Biochemist: Which surface of copper resistance protein C, from Gammaproteobacteria, does this antibody Fv cover?

Target: MHIKSLVFLVVLSLALGSRAYAHAVITHTTLQKTPPAAHQPAQVSLFFNSDIETSLSTIELVSKGDLKQPVQFRLGQKRGEILVELPPLPPGEYALQYKVFAADGHLTEDIIRFSIKE

Starting Fv: VH: EVQLVQSGAEVKKPGASVKVSCKASGYSITSGAVHWVRQAPGQGLEWIGGIIPRYGTTKYRQKFQGRVTMTADTSTSTVYMELSSLRSEDTAVYYCARRGSSRGGGGTIRAFAVWGQGTLVTVSS VL: DVQVTQSPSSLSASVGDRVTITCRSSQSFPKNYSVYAFSWYLHKPGKAPQLLIYEASNRASGVPDRFSGSGSGTDFTLTISSLQPEDFATYYCMQTGNGLMTFGQGTKVEIK

This is the structural model for those sequences.
């Protein structure tokens, strides 16, 4: 395998991969590292691979029984970071359901499940 | 070159509606949100709302909810803002705007880098 | 909702003066939040607003280096290091905290 051919394939793959990622997708969250404590308000970071249009996006907390409530969220200090404000919650199973628009206008809808333990 | 070109000035009576157009060139209108901002005489800049042309998704500042409608026609690369039940305080210059792009395919800046030229709407008896 | 308060509302200055304009976000947001959501605009009558500073401190393309921005948390500053005749205009900050676009009320800079 020639080094020039390998470099060309890597450069072409990175360029094509970048153009193929038009949607804003979660890369990681603080839910796993710093899960919310029961009965305490929490601030959760969601990190997206690209910038989102926060003014037109929505995030909802889903509780037992498919009960949905909107939650406040804002841009964080880091690029791609969204700060979500969770109210004090009892122990249980929850999800964040989001509908986010990438800055290029593409929609992503997804759910992030999490648990609150005593 | 990326441009936003708006329709011409309008004079309206109180109670009427106005529909302002904003045509994009030099980029695909579906590649991001378009926002609307106005300035009344002697007042500051005021964000009205925005639209995602690809999906028709809108968000309006509460003050305008129920009187403003934003739409898009992607086949003509044009967004529209319609304001109904006009009052004299709606006299203003109306701008469309979009975020700047730092690179193709994904990078944007978090500010309005591209503005239409403005459309004067005068509401008078 | 986010409120953004500019100070001063107007000022008079001479060519060559250093001019400082401040914006303060309301206390309803967490501090240290939103450098990336903060921008400054220049607006002259009959013209579209012009982006000067984005993400608190980055100059937009074609903006002279006499314009600078700084700040974090709730307090942000635009500085014009040496005022020029073409700089008299109204200046606005904008913040997208809480998902809404909020402009300051503006600062009118007049040449004395």
């Amino acid at each position: 395998m020639h080094i020039k051919s390998l470099v060309f394939l890597v450069v072409l793959s990175l360029a094509l991969g970048s153009r193929a990622y038009a949607h804003a997708v979660i890369t990681h969250t603080t839910l796993q590292k710093t899960p919310p404590a029961a009965h305490q308000p929490a601030q959760v970071s969601l990190f997206f691979n690209s910038d989102i249009e926060t003014s037109l996006s929505t995030i909802e907390l889903v509780s037992k029984g498919d009960l949905k409530q909107p939650v406040q969220f804002r841009l964080g200090q880091k690029r791609g970071e969204i700060l979500v404000e969770l109210p004090p919650l009892p122990p249980g199973e929850y999800a964040l359901q989001y509908k986010v628009f990438a800055a290029d206008g593409h929609l992503t809808e997804d759910i992030i499940r999490f648990s609150i333990k005593e | 070159e990326v441009q936003l070109v708006q329709s011409g000035a309008e004079v309206k009576k109180p109670g009427a509606s106005v529909k302002v157009s904003c045509k994009a060139s030099g980029y695909s209108i579906t590649s991001g949100a378009v926002h609307w901002v106005r300035q009344a005489p002697g007042q500051g800049l005021e964000w009205i709302g925005g639209i995602i042309p690809r999906y028709g998704t809108t968000k309006y500042r509460q003050k305008f909810q129920g009187r403003v409608t934003m739409t898009a026609d992607t086949s003509t690369s044009t967004v529209y803002m319609e304001l109904s039940s006009l009052r004299s305080e709606d006299t203003a210059v109306y701008y469309c705007a979009r975020r700047g792009s730092s690179r193709g395919g994904g990078g944007t800046i978090r500010a309005f880098a591209v503005w239409g030229q403005g459309t004067l709407v005068t509401v008078s008896s | 909702d986010v409120q953004v308060t500019q100070s001063p509302s107007s000022l008079s200055a001479s060519v060559g003066d250093r001019v400082t304009i401040t914006c303060r976000s309301s206390q309803s947001f967490p501090k240290n939040y939103s450098v990336y959501a903060f921008s400054w605009y220049l607006h002259k009558p009959g013209k579209a607003p012009q982006l000067l500073i984005y993400e608190a401190s980055n100059r937009a393309s074609g903006v002279p280096d006499r314009f600078s921005g700084s700040g974090s948390g709730t307090d942000f500053t635009l500085t014009i290091s040496s005022l020029q005749p073409e700089d008299f205009a109204t200046y606005y900050c904008m913040q997208t905290g809480n998902g809404l676009m909020t402009f300051g009320q503006g600062t009118k800079v007049e040449i004395k």

Structural biologist: It covers three stretches of the target: Asp51 to Leu56, with two acidic side chains; Arg74 to Arg79, which is rich in basic ones; and Phe101 to Leu107, where a loop joins two strands. All structures and binding outcomes here are computed predictions, with no assay behind them. Numbering is sequential along each chain, and antibody residues are marked VH or VL.

Biochemist: What does VL p.Asn32Asp do?

Structural biologist: This CDR-L1 asparagine grazes target Gln77. Predicted binding is weaker, and the mutant has no reliable pose, so it is only an inference that negative charge is unwelcome here.

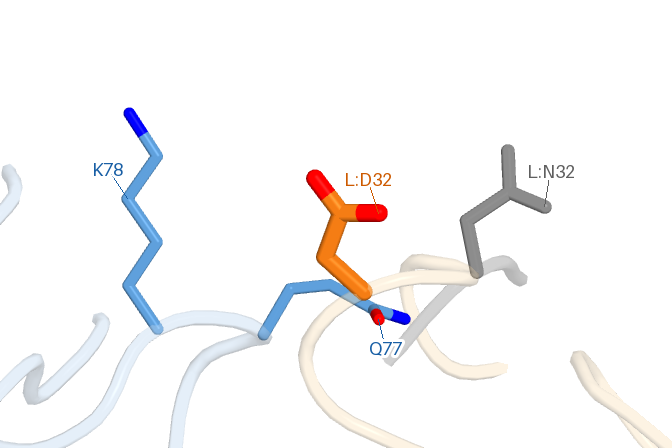
VL p.Asn32Asp is overlaid on the parent pose, with the old side chain gray, the new one orange, and target Gln77 and Lys78 blue. Dashes in these pictures mark polar contacts in a single prediction; the description keeps to bonds found in a majority of the models.

Biochemist: And VL p.Glu55Trp?

Structural biologist: The glutamate, in CDR-L2, forms a salt bridge with target Arg79. The mutant comes out far behind in the prediction. Its placement is uncertain, but a bulky, neutral tryptophan cannot preserve that charge pair.

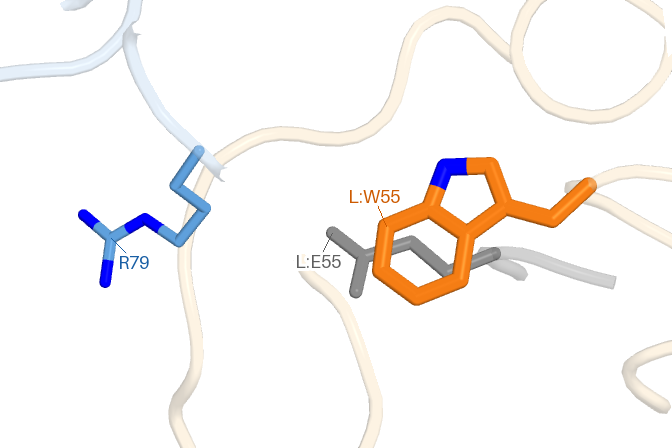
VL p.Glu55Trp is shown with target Arg79.

Biochemist: What about VH p.Gly32Asn?

Structural biologist: This CDR-H1 glycine hydrogen-bonds to target Asp104, backbone to backbone. Predicted binding is much weaker. No dependable pose emerges; so close an approach may leave no room for a side chain.

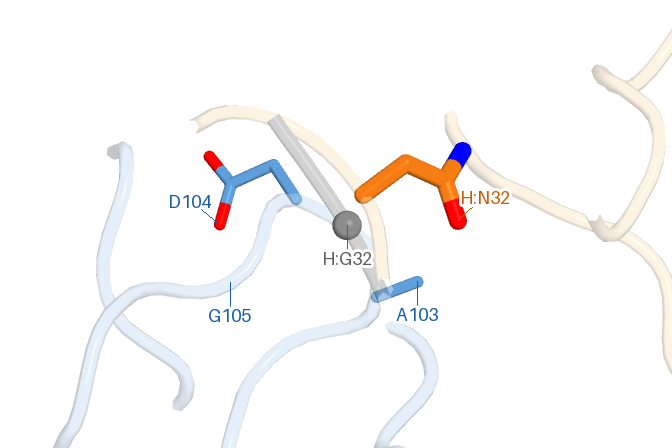
VH p.Gly32Asn is overlaid on the parent pose near target Ala103, Asp104 and Gly105.

Biochemist: How does VL p.Asn32Thr fare?

Structural biologist: It replaces the same asparagine at the edge of target Gln77. Predicted binding is stronger, and this becomes the parent sequence. The threonine rests against Gln77 and hydrogen-bonds to it through its own backbone, which may outweigh VL Tyr33 losing its packing on target Arg74, Leu75 and Gly76.

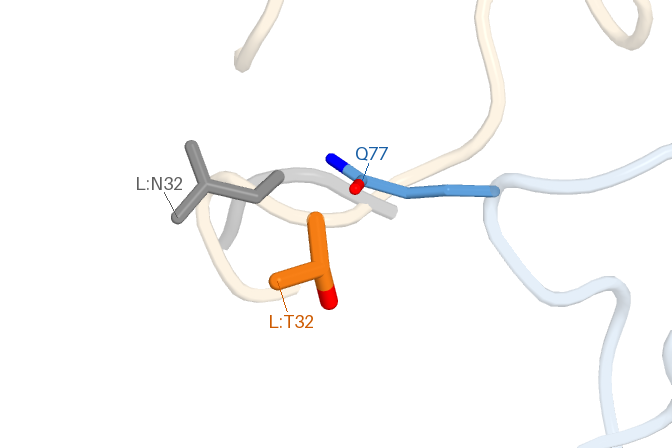
VL p.Asn32Thr is shown with target Gln77.

Biochemist: What if VH p.Ile52Thr and p.Arg99Lys accompany VL p.Pro30Tyr and p.Ala37Val?

Structural biologist: VH Ile52 lies against target Leu56, Phe101 and Gly105, and VH Arg99 pairs with target Asp51 and Glu53. VL Pro30 meets target Arg74, while VL Ala37 skims target Leu75. The mutant falls far behind in the prediction, without a trustworthy pose. Losing the isoleucine's hydrophobic packing could contribute, but no replacement is isolated.

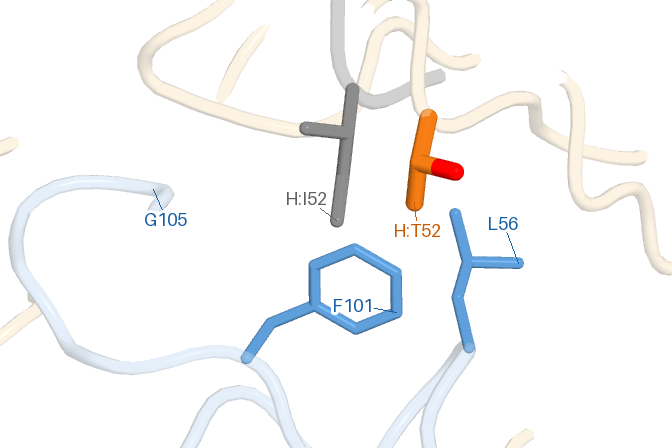
VH p.Ile52Thr is shown with target Leu56, Phe101 and Gly105.

Biochemist: And VH p.Gly32Trp, p.Arg54Thr and p.Lys59Phe with VL p.Gly99Thr?

Structural biologist: VH Gly32 and VL Gly99 bond to the backbones of target Asp104 and Ser55, respectively. VH Arg54 contacts target His106, and VH Lys59 contacts target Ser55 and Leu56. Predicted binding is far weaker. The pose is unresolved, though crowding at VH position 32 would fit the asparagine result there.

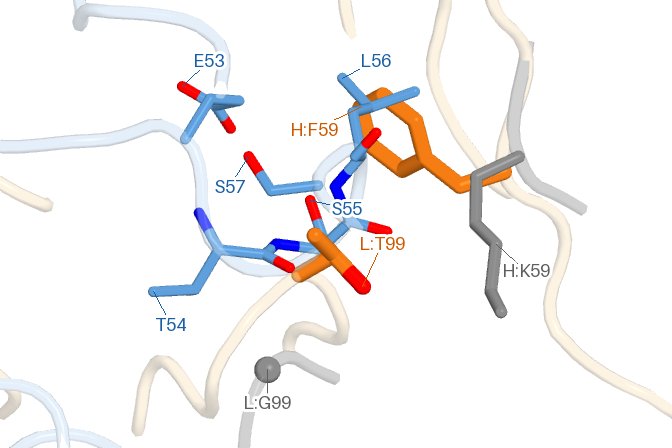
VL p.Gly99Thr and VH p.Lys59Phe are overlaid on the parent pose beside target Glu53 to Ser57.

Biochemist: What comes of VH p.Ser31Tyr, p.Gly50Trp and p.Arg99Gly with VL p.Glu55Gln?

Structural biologist: VH Ser31 brushes target Ala103 to Gly105, and VH Gly50 brushes target Leu56. VH Arg99 and VL Glu55 supply the salt bridges already described. This mutant comes out far behind in the prediction and cannot be placed reliably. Added bulk, lost charges or both may be responsible.

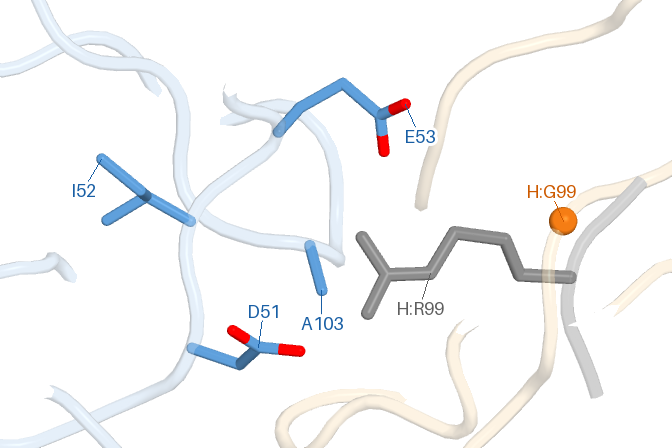
VH p.Arg99Gly is overlaid on the parent pose near target Asp51, Ile52, Glu53 and Ala103.

Biochemist: How about VH p.Arg54Ile, p.Arg99Tyr and p.Arg110Tyr with VL p.Gly99Pro?

Structural biologist: VH Arg54 meets target His106, VH Arg99 the acidic pair, and VL Gly99 target Ser55. In CDR-H3, VH Arg110 forms a salt bridge with target Asp51 and also contacts Ile52, Thr54 and Leu75. The mutant comes out ahead in the prediction and becomes the parent sequence.

The pose shifts. VH Tyr99 hydrogen-bonds to target Glu53, and VH Tyr110 covers target Asp51, Ile52 and Leu75, keeping a bond to the Ile52 backbone. VL Pro99 meets target Phe73, VH Thr108 gains backbone bonds to target Asp51 and Arg79, and VH Ile54 only grazes target Gly105. Ring packing may compensate for the lost salt bridges, but the credit belongs to the whole set.

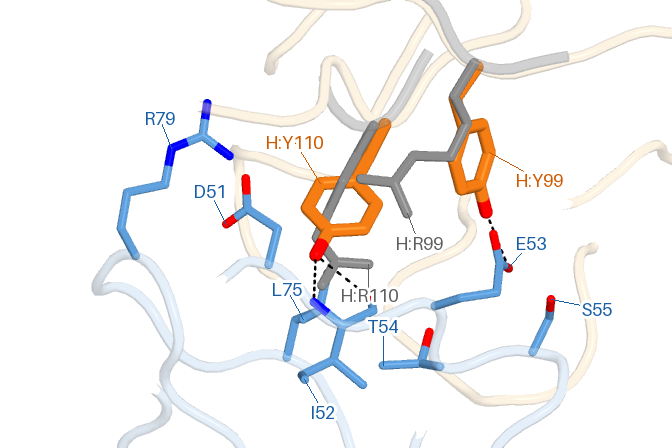
VH p.Arg110Tyr and p.Arg99Tyr are shown with target Asp51 to Ser55, Leu75 and Arg79.

Biochemist: What does VL p.Ser34Gly change?

Structural biologist: The CDR-L1 serine touches target Leu75 and bonds to the Gly76 backbone. Predicted binding is about the same, so the parent sequence stays. Glycine just reaches target Gln77, and VL Tyr36 loses packing on target Gln77 and Arg79. VL Pro99 gains packing on target Thr54, perhaps offsetting the losses.

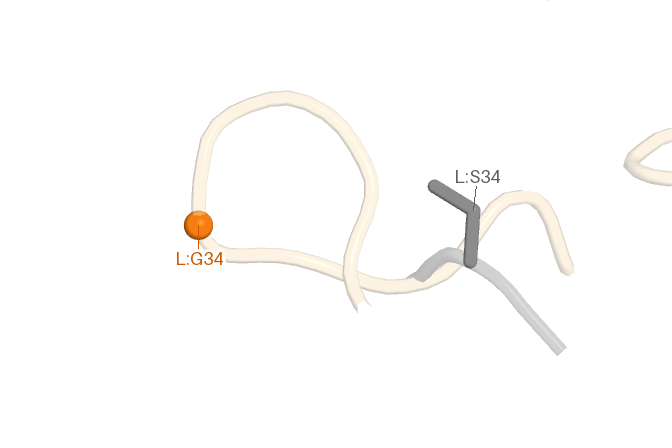
VL p.Ser34Gly is shown with the parent laid onto the new pose and no target residue close enough to draw.

Biochemist: And VH p.Ile54Arg?

Structural biologist: This CDR-H2 isoleucine hardly reaches target Gly105. Restoring arginine makes predicted binding stronger, giving a new parent sequence. The longer side chain lies against target His106, probably a better use of the position. Elsewhere, VH His35 bonds to target Glu53, VL Asn98 meets target Arg74, and the VL Pro99 backbone bonds to target Thr54.

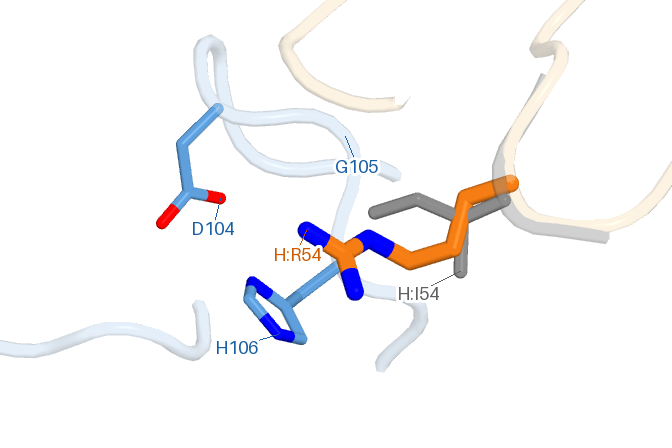
VH p.Ile54Arg is shown with target Asp104, Gly105 and His106.

Biochemist: What happens with VL p.Pro99Tyr?

Structural biologist: The CDR-L3 proline nestles against target Thr54 and Phe73, with backbone bonds to Thr54 and Ser55. The mutant drops far behind in the prediction. Tyrosine touches target Ser55 and bonds to Gln72, but those backbone bonds disappear, suggesting that proline holds the loop in a suitable shape.

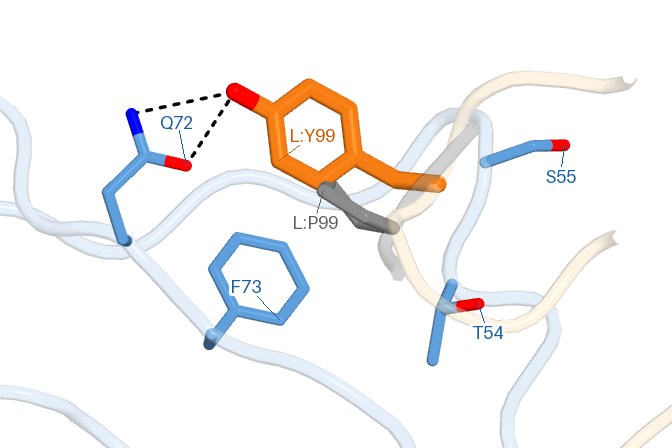
VL p.Pro99Tyr is shown with target Thr54, Ser55, Gln72 and Phe73.

Biochemist: And VH p.Tyr99Arg and p.Tyr110Arg with VL p.Thr32Asp and p.Pro99Asp?

Structural biologist: VH Tyr99 now only skims target Glu53, while VH Tyr110 covers target Asp51, Ile52 and Leu75. VL Thr32 grazes target Arg74 and Gln77, and VL Pro99 holds target Thr54, Ser55 and Phe73. Predicted binding is much weaker. The arginines regain their salt bridges and VL Asp32 contacts target Gln77, but VL Asp99 scarcely reaches target Ser55. Restored charge pairs apparently cannot carry this combination.

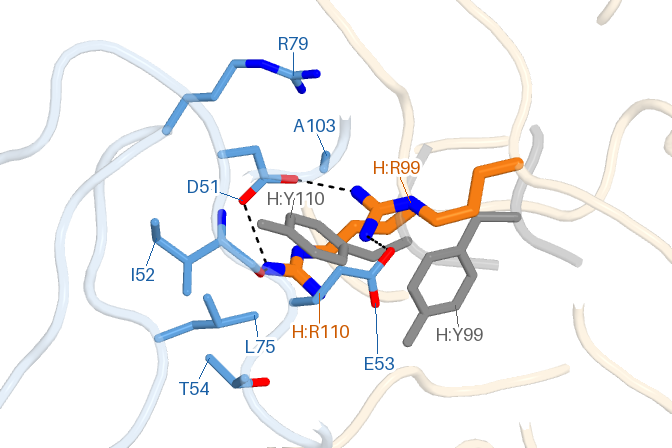
VH p.Tyr110Arg and p.Tyr99Arg are shown with target residues including Asp51, Glu53 and Leu75.

Biochemist: What about VH p.Thr30Tyr with VL p.Val35Thr, p.Tyr36Trp and p.Asn98Met?

Structural biologist: VH Thr30 and VL Val35 lightly touch target Asp104 and Gln77, respectively. VL Tyr36 lies along target Gln77 to Arg79, and VL Asn98 against target Arg74. The prediction puts this mutant far behind. Tryptophan keeps the packing and adds a bond to the target Gln77 backbone, but methionine makes only glancing contacts, and VL Pro99 loses target Thr54. A disturbed CDR-L3 is one possible cause.

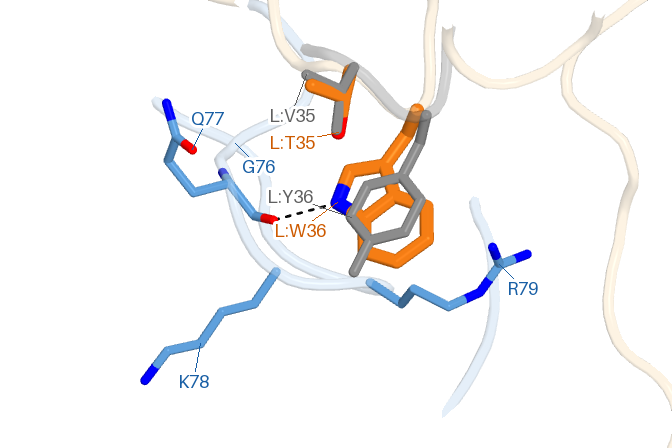
VL p.Tyr36Trp and p.Val35Thr are shown with target Gly76 to Arg79.

Biochemist: How does VH p.Tyr55Asn compare?

Structural biologist: This CDR-H2 tyrosine rests on target Phe101, His106 and Leu107 and bonds to the Leu107 backbone. Predicted binding is far weaker. Asparagine only brushes Phe101 and Leu107, probably being too short and polar for this largely hydrophobic patch.

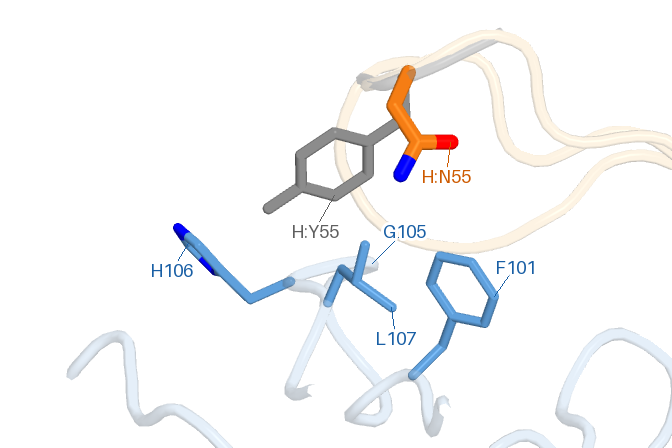
VH p.Tyr55Asn is shown with target Phe101 and Gly105 to Leu107.

Biochemist: And VL p.Thr32Asp alone?

Structural biologist: The threonine sits at the fringe of target Arg74 and Gln77. The mutant comes out far behind in the prediction. Aspartate still grazes Gln77, so local contacts do not explain the drop. The effect may be indirect, since VL Asn98 loses target Arg74 and VL Pro99 loses target Thr54.

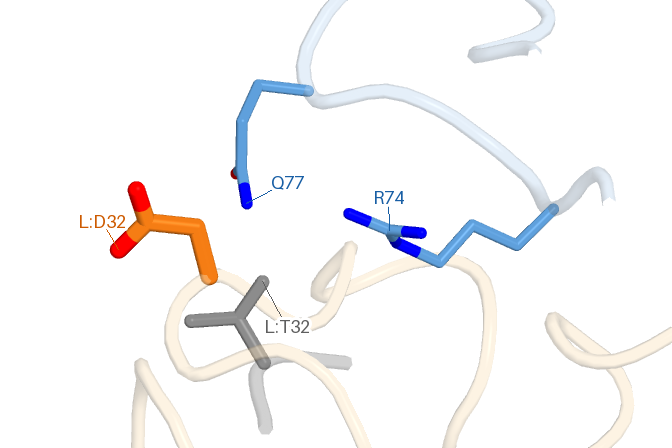
VL p.Thr32Asp is shown with target Arg74 and Gln77.

Biochemist: What does VL p.Leu100Asn do?

Structural biologist: The CDR-L3 leucine leans on target Ser55. With asparagine, predicted binding is much weaker. The new residue makes no consistent contact, and its neighbours lose target Arg74 and Thr54, so leucine may help seat the loop.

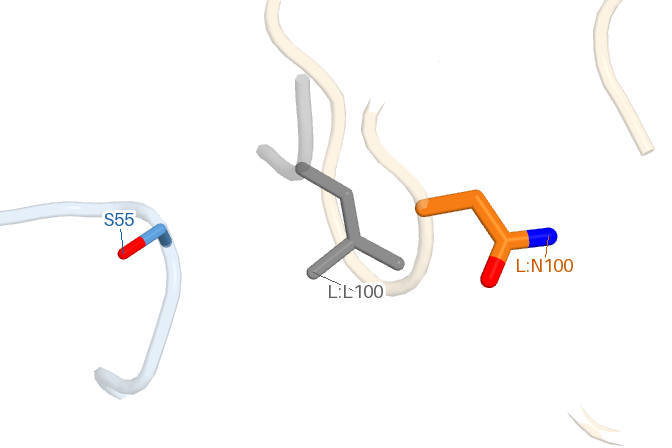
VL p.Leu100Asn is shown with target Ser55.

Biochemist: Which sequence ranks highest overall?

Structural biologist: The one carrying VH p.Arg99Tyr and p.Arg110Tyr with VL p.Asn32Thr and p.Gly99Pro. Its predicted binding is far stronger than the starting Fv's, and its interface is modelled with confidence.

Its sequence: VH: EVQLVQSGAEVKKPGASVKVSCKASGYSITSGAVHWVRQAPGQGLEWIGGIIPRYGTTKYRQKFQGRVTMTADTSTSTVYMELSSLRSEDTAVYYCARYGSSRGGGGTIYAFAVWGQGTLVTVSS VL: DVQVTQSPSSLSASVGDRVTITCRSSQSFPKTYSVYAFSWYLHKPGKAPQLLIYEASNRASGVPDRFSGSGSGTDFTLTISSLQPEDFATYYCMQTGNPLMTFGQGTKVEIK

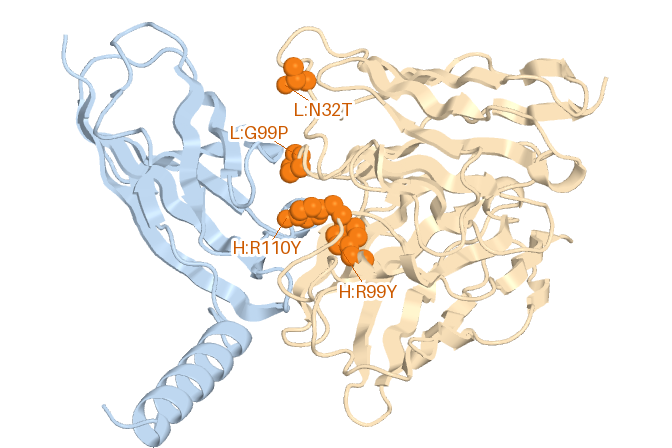
The whole complex is shown with the target pale blue, the Fv pale orange, and side chains that differ from the start as orange spheres.

Biochemist: So what does this target want from a binder?

Structural biologist: Over target Phe101 to Leu107, the predictions favor aromatic VH Tyr55, long VH Arg54 and tiny VH Gly32, alongside hydrophobic VH Ile52. On the basic stretch, they favor acidic VL Glu55 opposite target Arg79 and neutral VL Thr32 near target Gln77. Around target Asp51 to Ser55, they favor rigid VL Pro99 and nonpolar VL Leu100, plus VH Tyr99 and VH Tyr110, though those tyrosines are supported only as part of a set. They disfavor aspartate at VL 32 despite the basic surface nearby, tryptophan at VL 55, tyrosine at VL 99, added bulk at VH 32, and a short polar side chain at VH 55 or VL 100.